The target is integration host factor from Eggerthellaceae.

Target sequence: MSARKARAALKVRIKIGEVFVADAMAHPDAQDMRVKQFIMAFPGFGCARAEAVMRAAKIAETRRVRSLGTRQRSRLVEILAQG

Starting nanobody, numbered sequentially along the chain: QVQLVESGGGLVQAGGSLRLSCAASGLNFILFGMGWFRQAPGKEREFVAAITRVGRTYYADSVKGRFTISRDNSKNTQYLQMNSLKPEDTAVYYCAATLSSDPTNPSAVNYWGQGTQVTVSS

Modelled complex:
């Protein structure tokens, strides 16, 4: 399966509730995703809301999930969880 | 801040029923699996029931057929209907919220309620 198809499959699994936030962040197929695209995979997170999350977590627009440090990952999970 | 507030506990005779509720605030409820754990004096906290984001349910063997977990996403609330109660069900019941896909492990719970006492007399 190509990397593009694997990421799309993960996004679907996130949307339908098969993969939870913490497991999604650690998932191999998420690591090369842009952080904004990762956030938008969750229900209720469109473009504007994803941008607000990234600003709150101080994550630059071009960052990929693999580049997030431990503190940034925890902050992102917290912001997603507390909506 | 996140709050999980249990209600509906109390004293009931064996064979009776109780309905526990847990209202959540300060969290994006749709992203959480919800559950109940219980702890009797001198024992470790044990899994009772869980319900996923999409409504799939899990039960401890000791409560299957007697307890029913449900959730209402519009009210940010989960419920535990407890029927055919037995003295061994006596415990403090804790509401749990998790971002993990393993709802039975208390170490994976992200938020706990304060607990509500359920006492079943013979």
């Amino acid at each position: 399966m190509s990397a593009r198809k694997a990421r799309a499959a993960l996004k679907v699994r996130i949307k339908i509730g098969e993969v939870f936030v913490a497991d999604a962040m650690a998932h191999p197929d998420a690591q090369d995703m842009r952080v904004k695209q990762f956030i938008m995979a969750f229900p209720g997170f469109g473009c504007a809301r994803a941008e607000a999350v990234m600003r709150a977590a101080k994550i630059a627009e071009t960052r990929r999930v693999r580049s997030l440090g431990t503190r940034q990952r925890s902050r992102l999970v917290e912001i997603l969880a507390q909506g | 801040q996140v709050q999980l507030v249990e209600s509906g506990g109390g004293l009931v005779q064996a064979g009776g029923s109780l309905r526990l509720s847990c209202a959540a605030s300060g969290l994006n409820f749709i992203l959480f699996g919800m559950g109940w754990f219980r702890q009797a004096p001198g024992k470790e906290r044990e899994f009772v029931a869980a319900i996923t984001r999409v409504g799939r349910t899990y039960y401890a063997d000791s409560v299957k057929g007697r307890f029913t977990i449900s959730r209402d996403n519009s009210k940010n609330t989960q419920y535990l209907q407890m029927n055919s109660l037995k003295p061994e069900d006596t415990a403090v019941y804790y509401c749990a919220a998790t971002l993990s896909s393993d709802p039975t492990n208390p170490s994976a719970v992200n938020y706990w309620g304060q607990g509500t006492q359920v006492t079943v007399s013979s």

All structures and binding effects described here were predicted by a model, and none is an experimental finding.

## Variant 1: F32Y

This change added a hydroxyl to the binder's F32, in CDR1. The starting design, the first incumbent, could not be placed reliably on the target, so F32 had no known partner. Given F32Y, the model expected diminished binding. The pose remained uncertain, leaving no contacts to explain why.

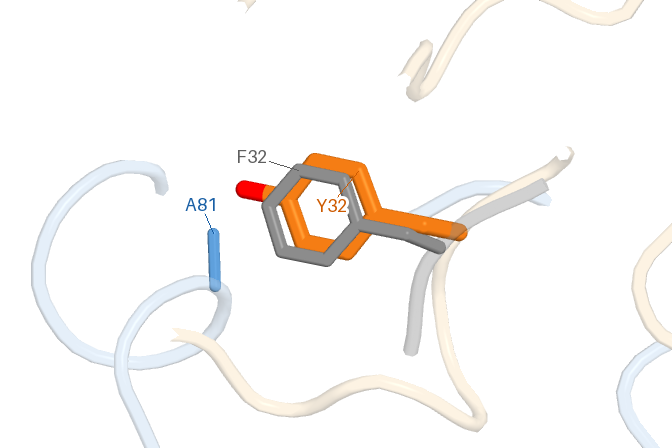
F32Y near the target's A81, with the old side chain gray, the new one orange and target residues blue. Dashes in these pictures mark polar contacts in a single prediction; the text follows the consensus of the predictions, so the two can differ.

## Variant 2: L27D/F32W/V54D/S101T

These changes put acids in CDR1 and CDR2, enlarged the ring at 32 and added a methyl in CDR3, all at positions without established contacts. Together they lowered predicted affinity. Again no dependable pose emerged, and no single change could be blamed.

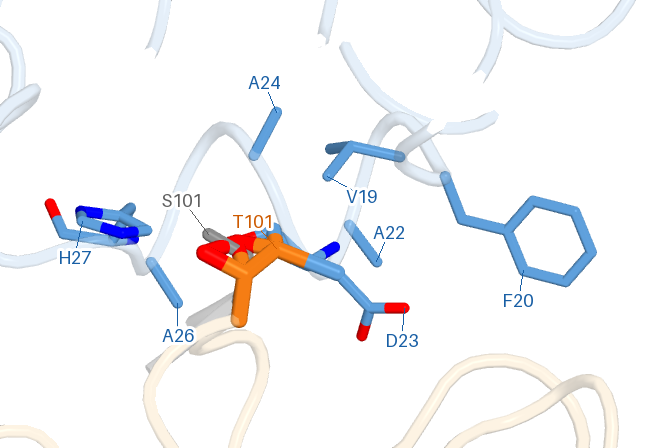
S101T, with the old binder laid onto the new pose, near target residues including F20, A22 and D23.

## Variant 3: G33L

The binder's G33, in CDR1, had no side chain and no assignable contact. The predicted effect of G33L on binding was favorable, and this variant became the incumbent. A credible pose appeared, with L33 against F20 in a target loop. Leucine probably supplied a hydrophobic surface for that ring, which glycine could not.

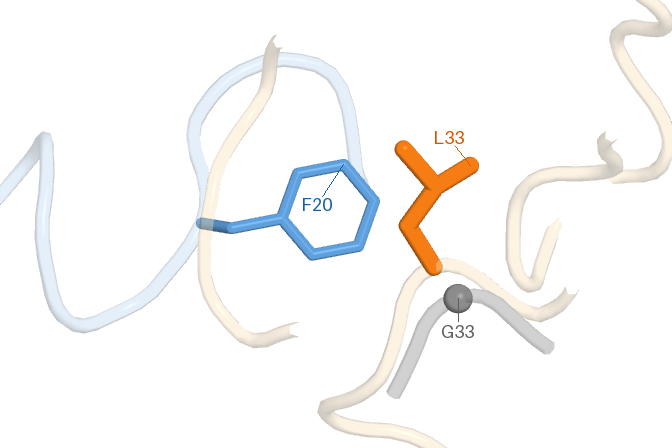
G33L beside the target's F20.

## Variant 4: F32W/R53K/S100E/Y111L

In the incumbent, F32 rested on the target's A81, while R53 hydrogen-bonded to the target's K15 backbone and lay against G17 and P43. The binder's S100 grazed the target's F20 and D23, and Y111 hydrogen-bonded to Q82. Were the binder to take on all four changes, the predicted result would be a large loss of binding. The pose became unreliable. An acid near the target's D23 and the loss of the tyrosine hydroxyl were plausible causes, but neither was isolated.

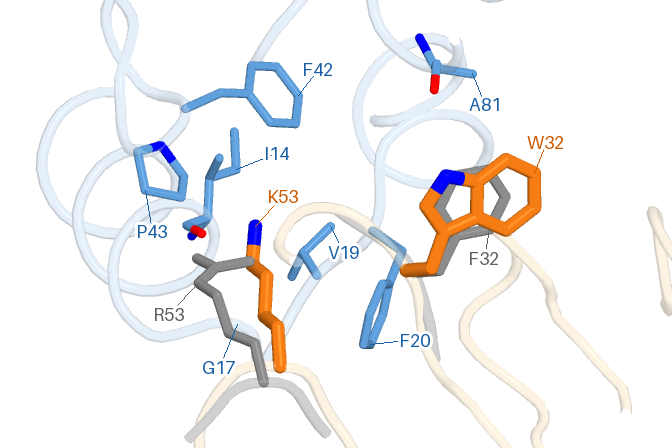
R53K and F32W, laid onto the earlier pose, near target residues including G17, F20, P43 and A81.

## Variant 5: R53K

Made alone, this CDR2 change kept the positive charge of the arginine that touched the target's K15, G17 and P43. In the R53K variant, the modelled bond with the target was weaker than in the incumbent. No trustworthy pose remained, suggesting that charge alone was not what held this position against the target.

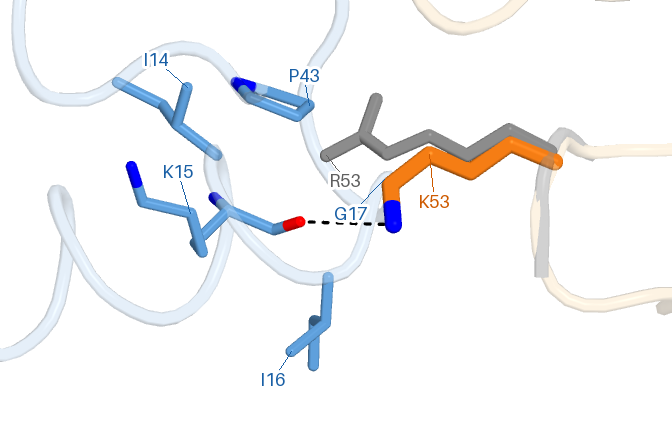
R53K near the target's I14, K15, I16, G17 and P43.

## Variant 6: L33F

Here an aromatic ring replaced the leucine lying against the target's F20. Given L33F, the model expected poorer binding and could no longer place the binder with confidence. Phenylalanine is also hydrophobic, so its larger, flatter shape was the likely problem.

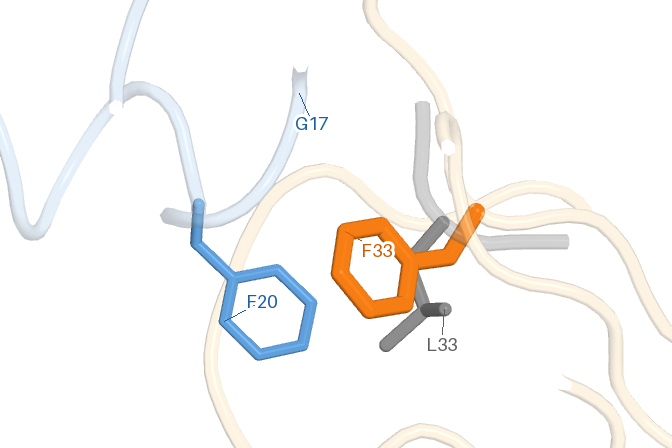
L33F near the target's G17 and F20.

## Variant 7: L33R

The same leucine, still the partner of the target's F20, became a long, charged arginine. This sharply lowered predicted affinity. No settled pose was found, perhaps because burying a charge at a nonpolar contact means giving up water with little in return.

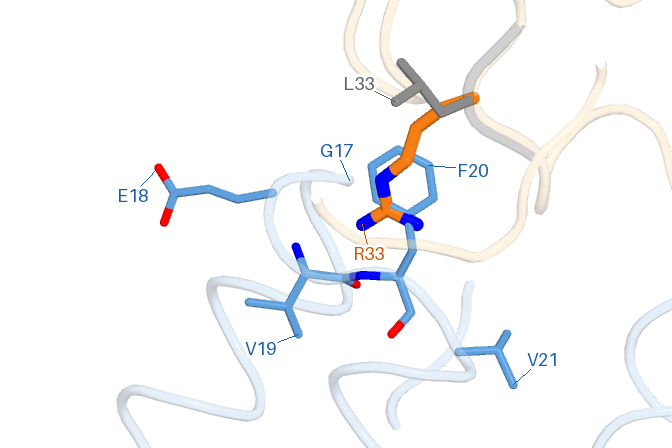
L33R, laid onto the earlier pose, near the target's G17 through V21.

## Variant 8: F32R

The binder's F32 sat against A81, in a target helix. The computed effect of F32R on binding was strongly detrimental. The pose was lost, plausibly because alanine's methyl group suits a nonpolar neighbor and offers nothing to a charge.

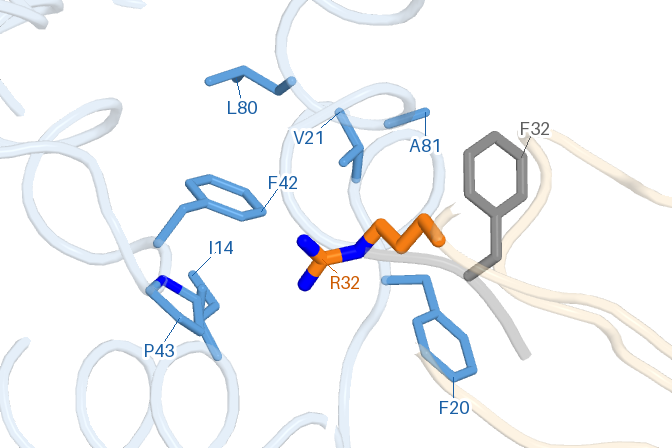
F32R among target residues including F20, V21, L80 and A81.

## Variant 9: N28M

The binder's N28, in CDR1, hydrogen-bonded to the target's L80 backbone, and also met A81 through packing and a bond between backbones. Were the binder to take on N28M, the predicted result would be much weaker binding. No reliable pose survived. Backbone groups at the end of a helix need polar partners, and methionine probably could not replace the asparagine amide.

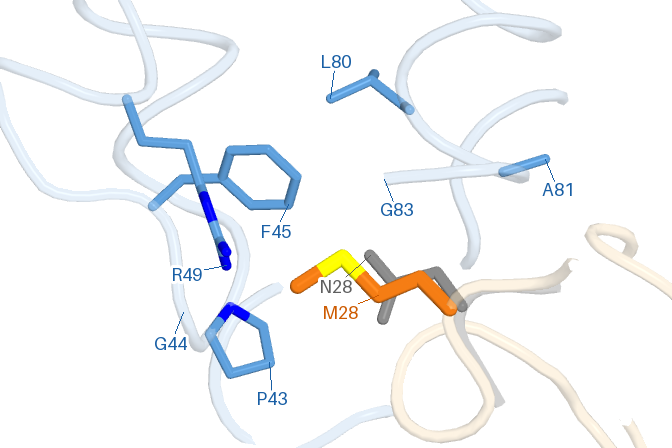
N28M near target residues including R49, L80, A81 and G83.

## Variant 10: T98F

The binder's T98, in CDR3, only brushed the target's F20. In the T98F variant, the modelled bond was about as strong as in the incumbent, which was retained. The new ring likewise only brushed F20, although the binder's S101 now packed against that residue. Position 98 seemed too peripheral for extra bulk to help.

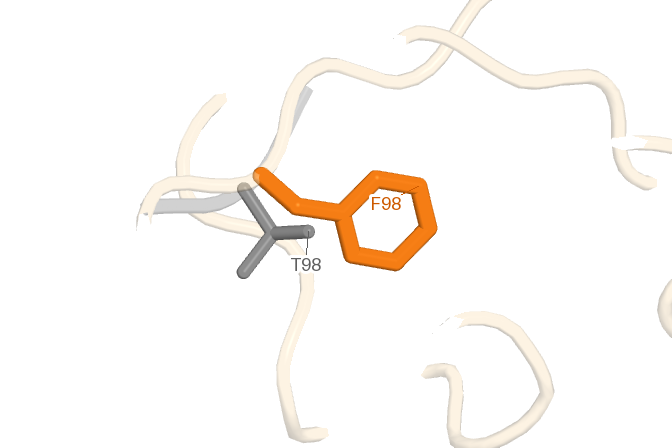
T98F, with no target residue close enough to be drawn.

## Variant 11: L33A

This change trimmed the leucine contacting the target's F20 to a methyl group. Given L33A, the model expected reduced binding. The pose was again uncertain. Glycine and alanine were probably too small, phenylalanine the wrong shape and arginine too polar, leaving leucine the best fit.

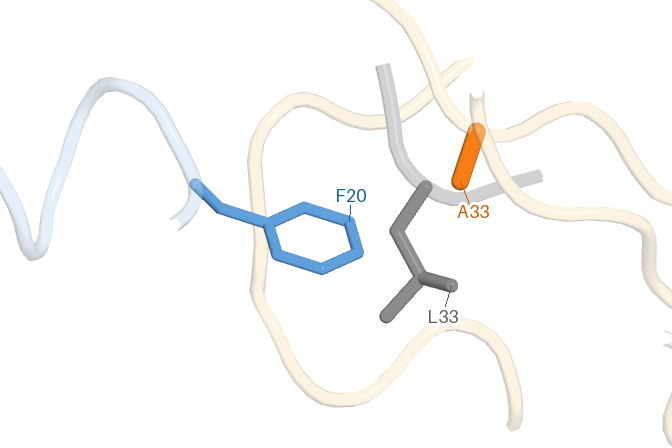
L33A beside the target's F20.

## Variant 12: R53N

A short, neutral amide replaced the arginine that reached the target's K15 backbone, G17 and P43. This greatly raised predicted affinity, and the variant became the incumbent.

N53 gave up those contacts and packed on the target's F20. Elsewhere, the binder's L31 shifted from the target's V21 to F45, L99 gained a backbone hydrogen bond with V21, and S101 met D23. A compact residue may have let the binder seat better than either arginine or lysine allowed, so that the benefit spread across the loops.

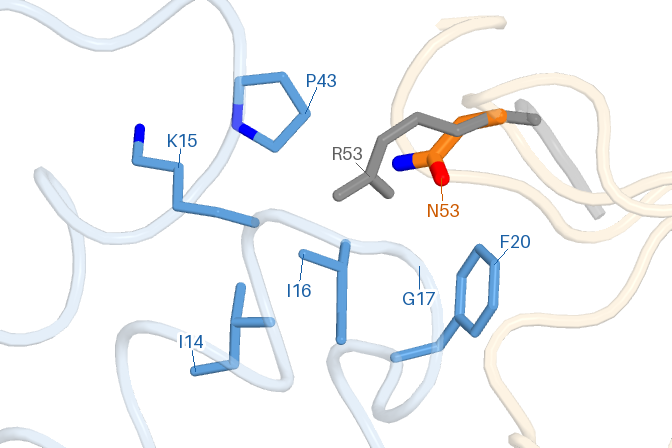
R53N near target residues including K15, G17, F20 and P43.

## Variant 13: N110H

The binder's N110, in CDR3, had no consistent contact. The predicted effect of N110H on binding was roughly neutral, and the incumbent stayed. The histidine just reached the target's V77, while the binder's N28 stopped packing on A81. So light a touch probably added little.

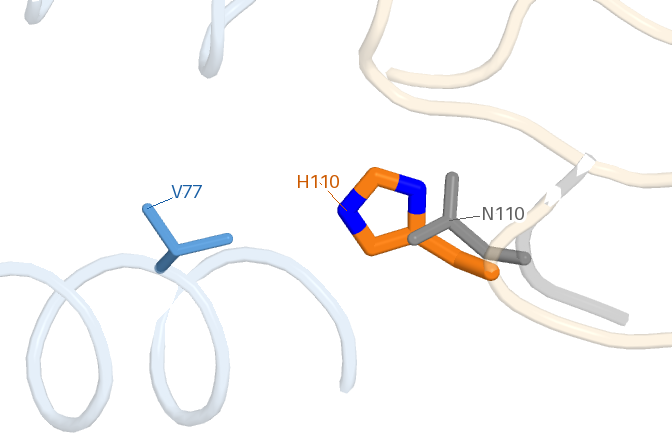
N110H near the target's V77.

## Variant 14: T98L/S100T/S107D/N110H

Of these CDR3 positions, only S100 touched the target in the incumbent, lightly, at F20, A22 and D23. Were the binder to take on all four changes, the predicted result would be improved binding, so this variant became the incumbent.

H110 and the unchanged Y111 both gained hydrogen bonds to the target's E78. T100 kept the light contacts, while L98 and D107 made no steady ones. The binder's S101 lost its packing on D23 and a hydrogen bond to the F20 backbone, and N28 lost its packing on A81. Giving the acidic E78 polar partners may have outweighed those losses. Because N110H alone had been neutral, the credit belonged to the set.

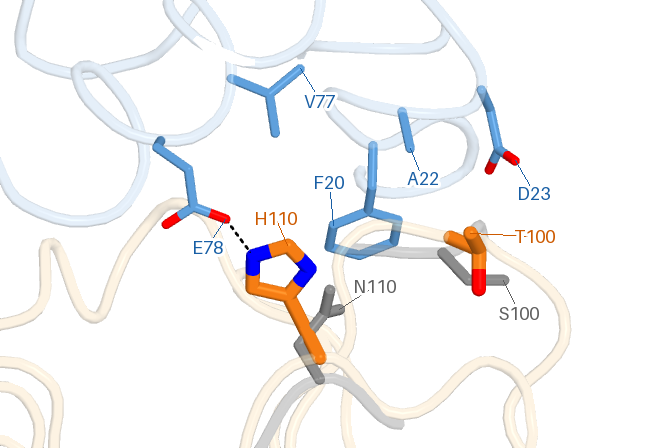
S100T and N110H near the target's F20, A22, D23, V77 and E78.

## Variant 15: G26N/L33F/L99M/T100G

The binder's G26 skimmed the target's Q82, L33 lay on F20, and T100 grazed F20, A22 and D23. Its L99 packed on V21 and shared a backbone hydrogen bond with A22. In this variant, the modelled bond was far weaker than in the incumbent, and no pose was dependable. L33F had been unfavorable alone and likely contributed, but the other changes could not be judged separately.

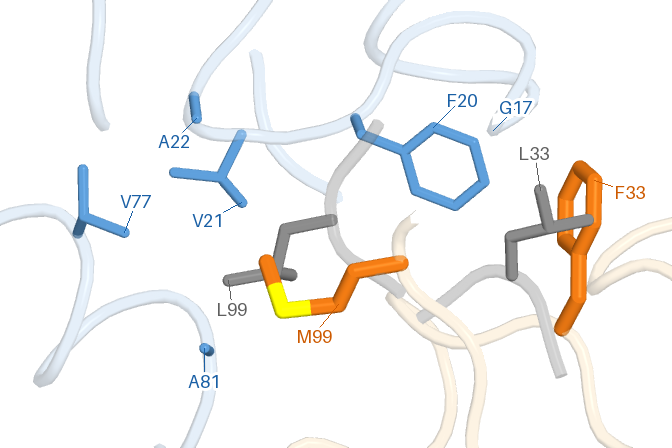
L99M and L33F near target residues including F20, V21 and A22.

## Variant 16: L27N/N28G/I30M/N53F

The binder's L27 lightly touched the target's A81 and Q82, and N28 hydrogen-bonded to the L80 and A81 backbones. Its I30 rested on P43, and N53 on F20. Given these changes, the model expected greatly diminished binding. The binder could not be placed reliably. Removing the amide at 28 and restoring bulk at 53 were both suspects, though neither was tested alone.

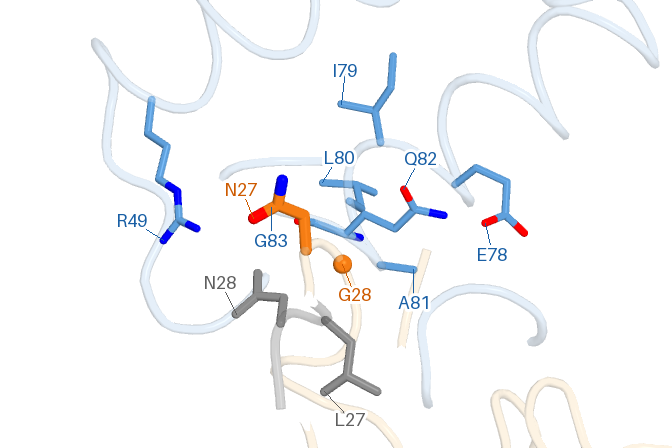
N28G and L27N, laid onto the earlier pose, near target residues including L80, A81 and Q82.

## Variant 17: L33I/V54L/L99K/Y111K

The binder's L33, V54 and L99 packed on the target's F20, I16 and V21, respectively, and Y111 hydrogen-bonded to E78 and Q82. Together, the changes lowered predicted affinity by a wide margin. No firm pose remained. Lysine probably suited the nonpolar V21 poorly, but the combination obscured each change's share.

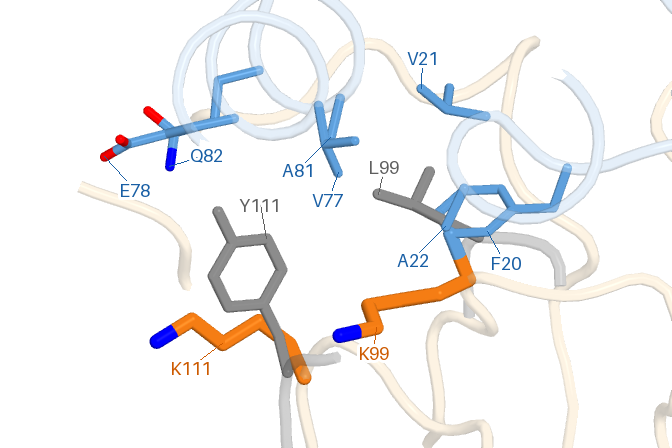
L99K and Y111K near target residues including V21, A22, E78 and Q82.

## What the target wants from a binder

The best design was variant 14, which carried G33L/R53N/T98L/S100T/S107D/N110H. It had a confidently modelled interface and far better predicted binding than the start.

Final sequence: QVQLVESGGGLVQAGGSLRLSCAASGLNFILFLMGWFRQAPGKEREFVAAITNVGRTYYADSVKGRFTISRDNSKNTQYLQMNSLKPEDTAVYYCAALLTSDPTNPDAVHYWGQGTQVTVSS

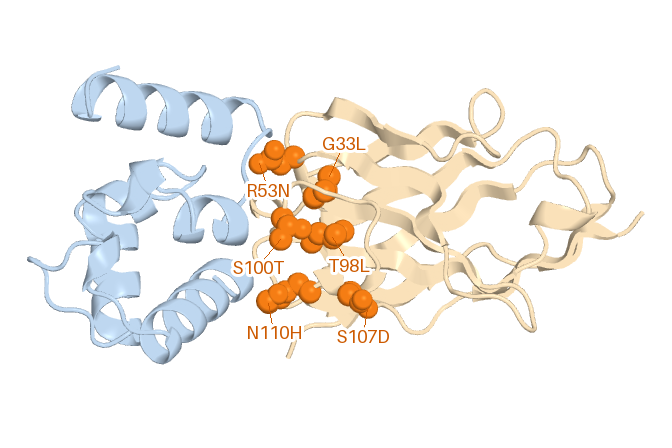
The final complex, with the target pale blue, the binder pale orange and side chains that differ from the start as orange spheres.

The predictions favored close packing around the target's F20, supplied by the binder's L33, T52 and N53. Single changes supported leucine at 33 and a compact, neutral asparagine at 53. They also favored keeping phenylalanine at 32 against the target's A81, and asparagine at 28 to bond with the L80 backbone.

Other contacts were seen in the model but not tested singly. Nonpolar binder side chains covered nonpolar target residues: L31 on F42, P43, F45 and L80, I30 on P43, V54 on I16, and L99 on V21. The framework's V2 also packed on the target's Q82. Polar CDR3 residues supplied hydrogen bonds, from S101 to the target's D23, H110 to E78, and Y111 to E78 and Q82.

The predictions argued against arginine at binder positions 32 and 33, a tiny or aromatic residue at 33, a long basic one at 53, and methionine in place of the amide at 28.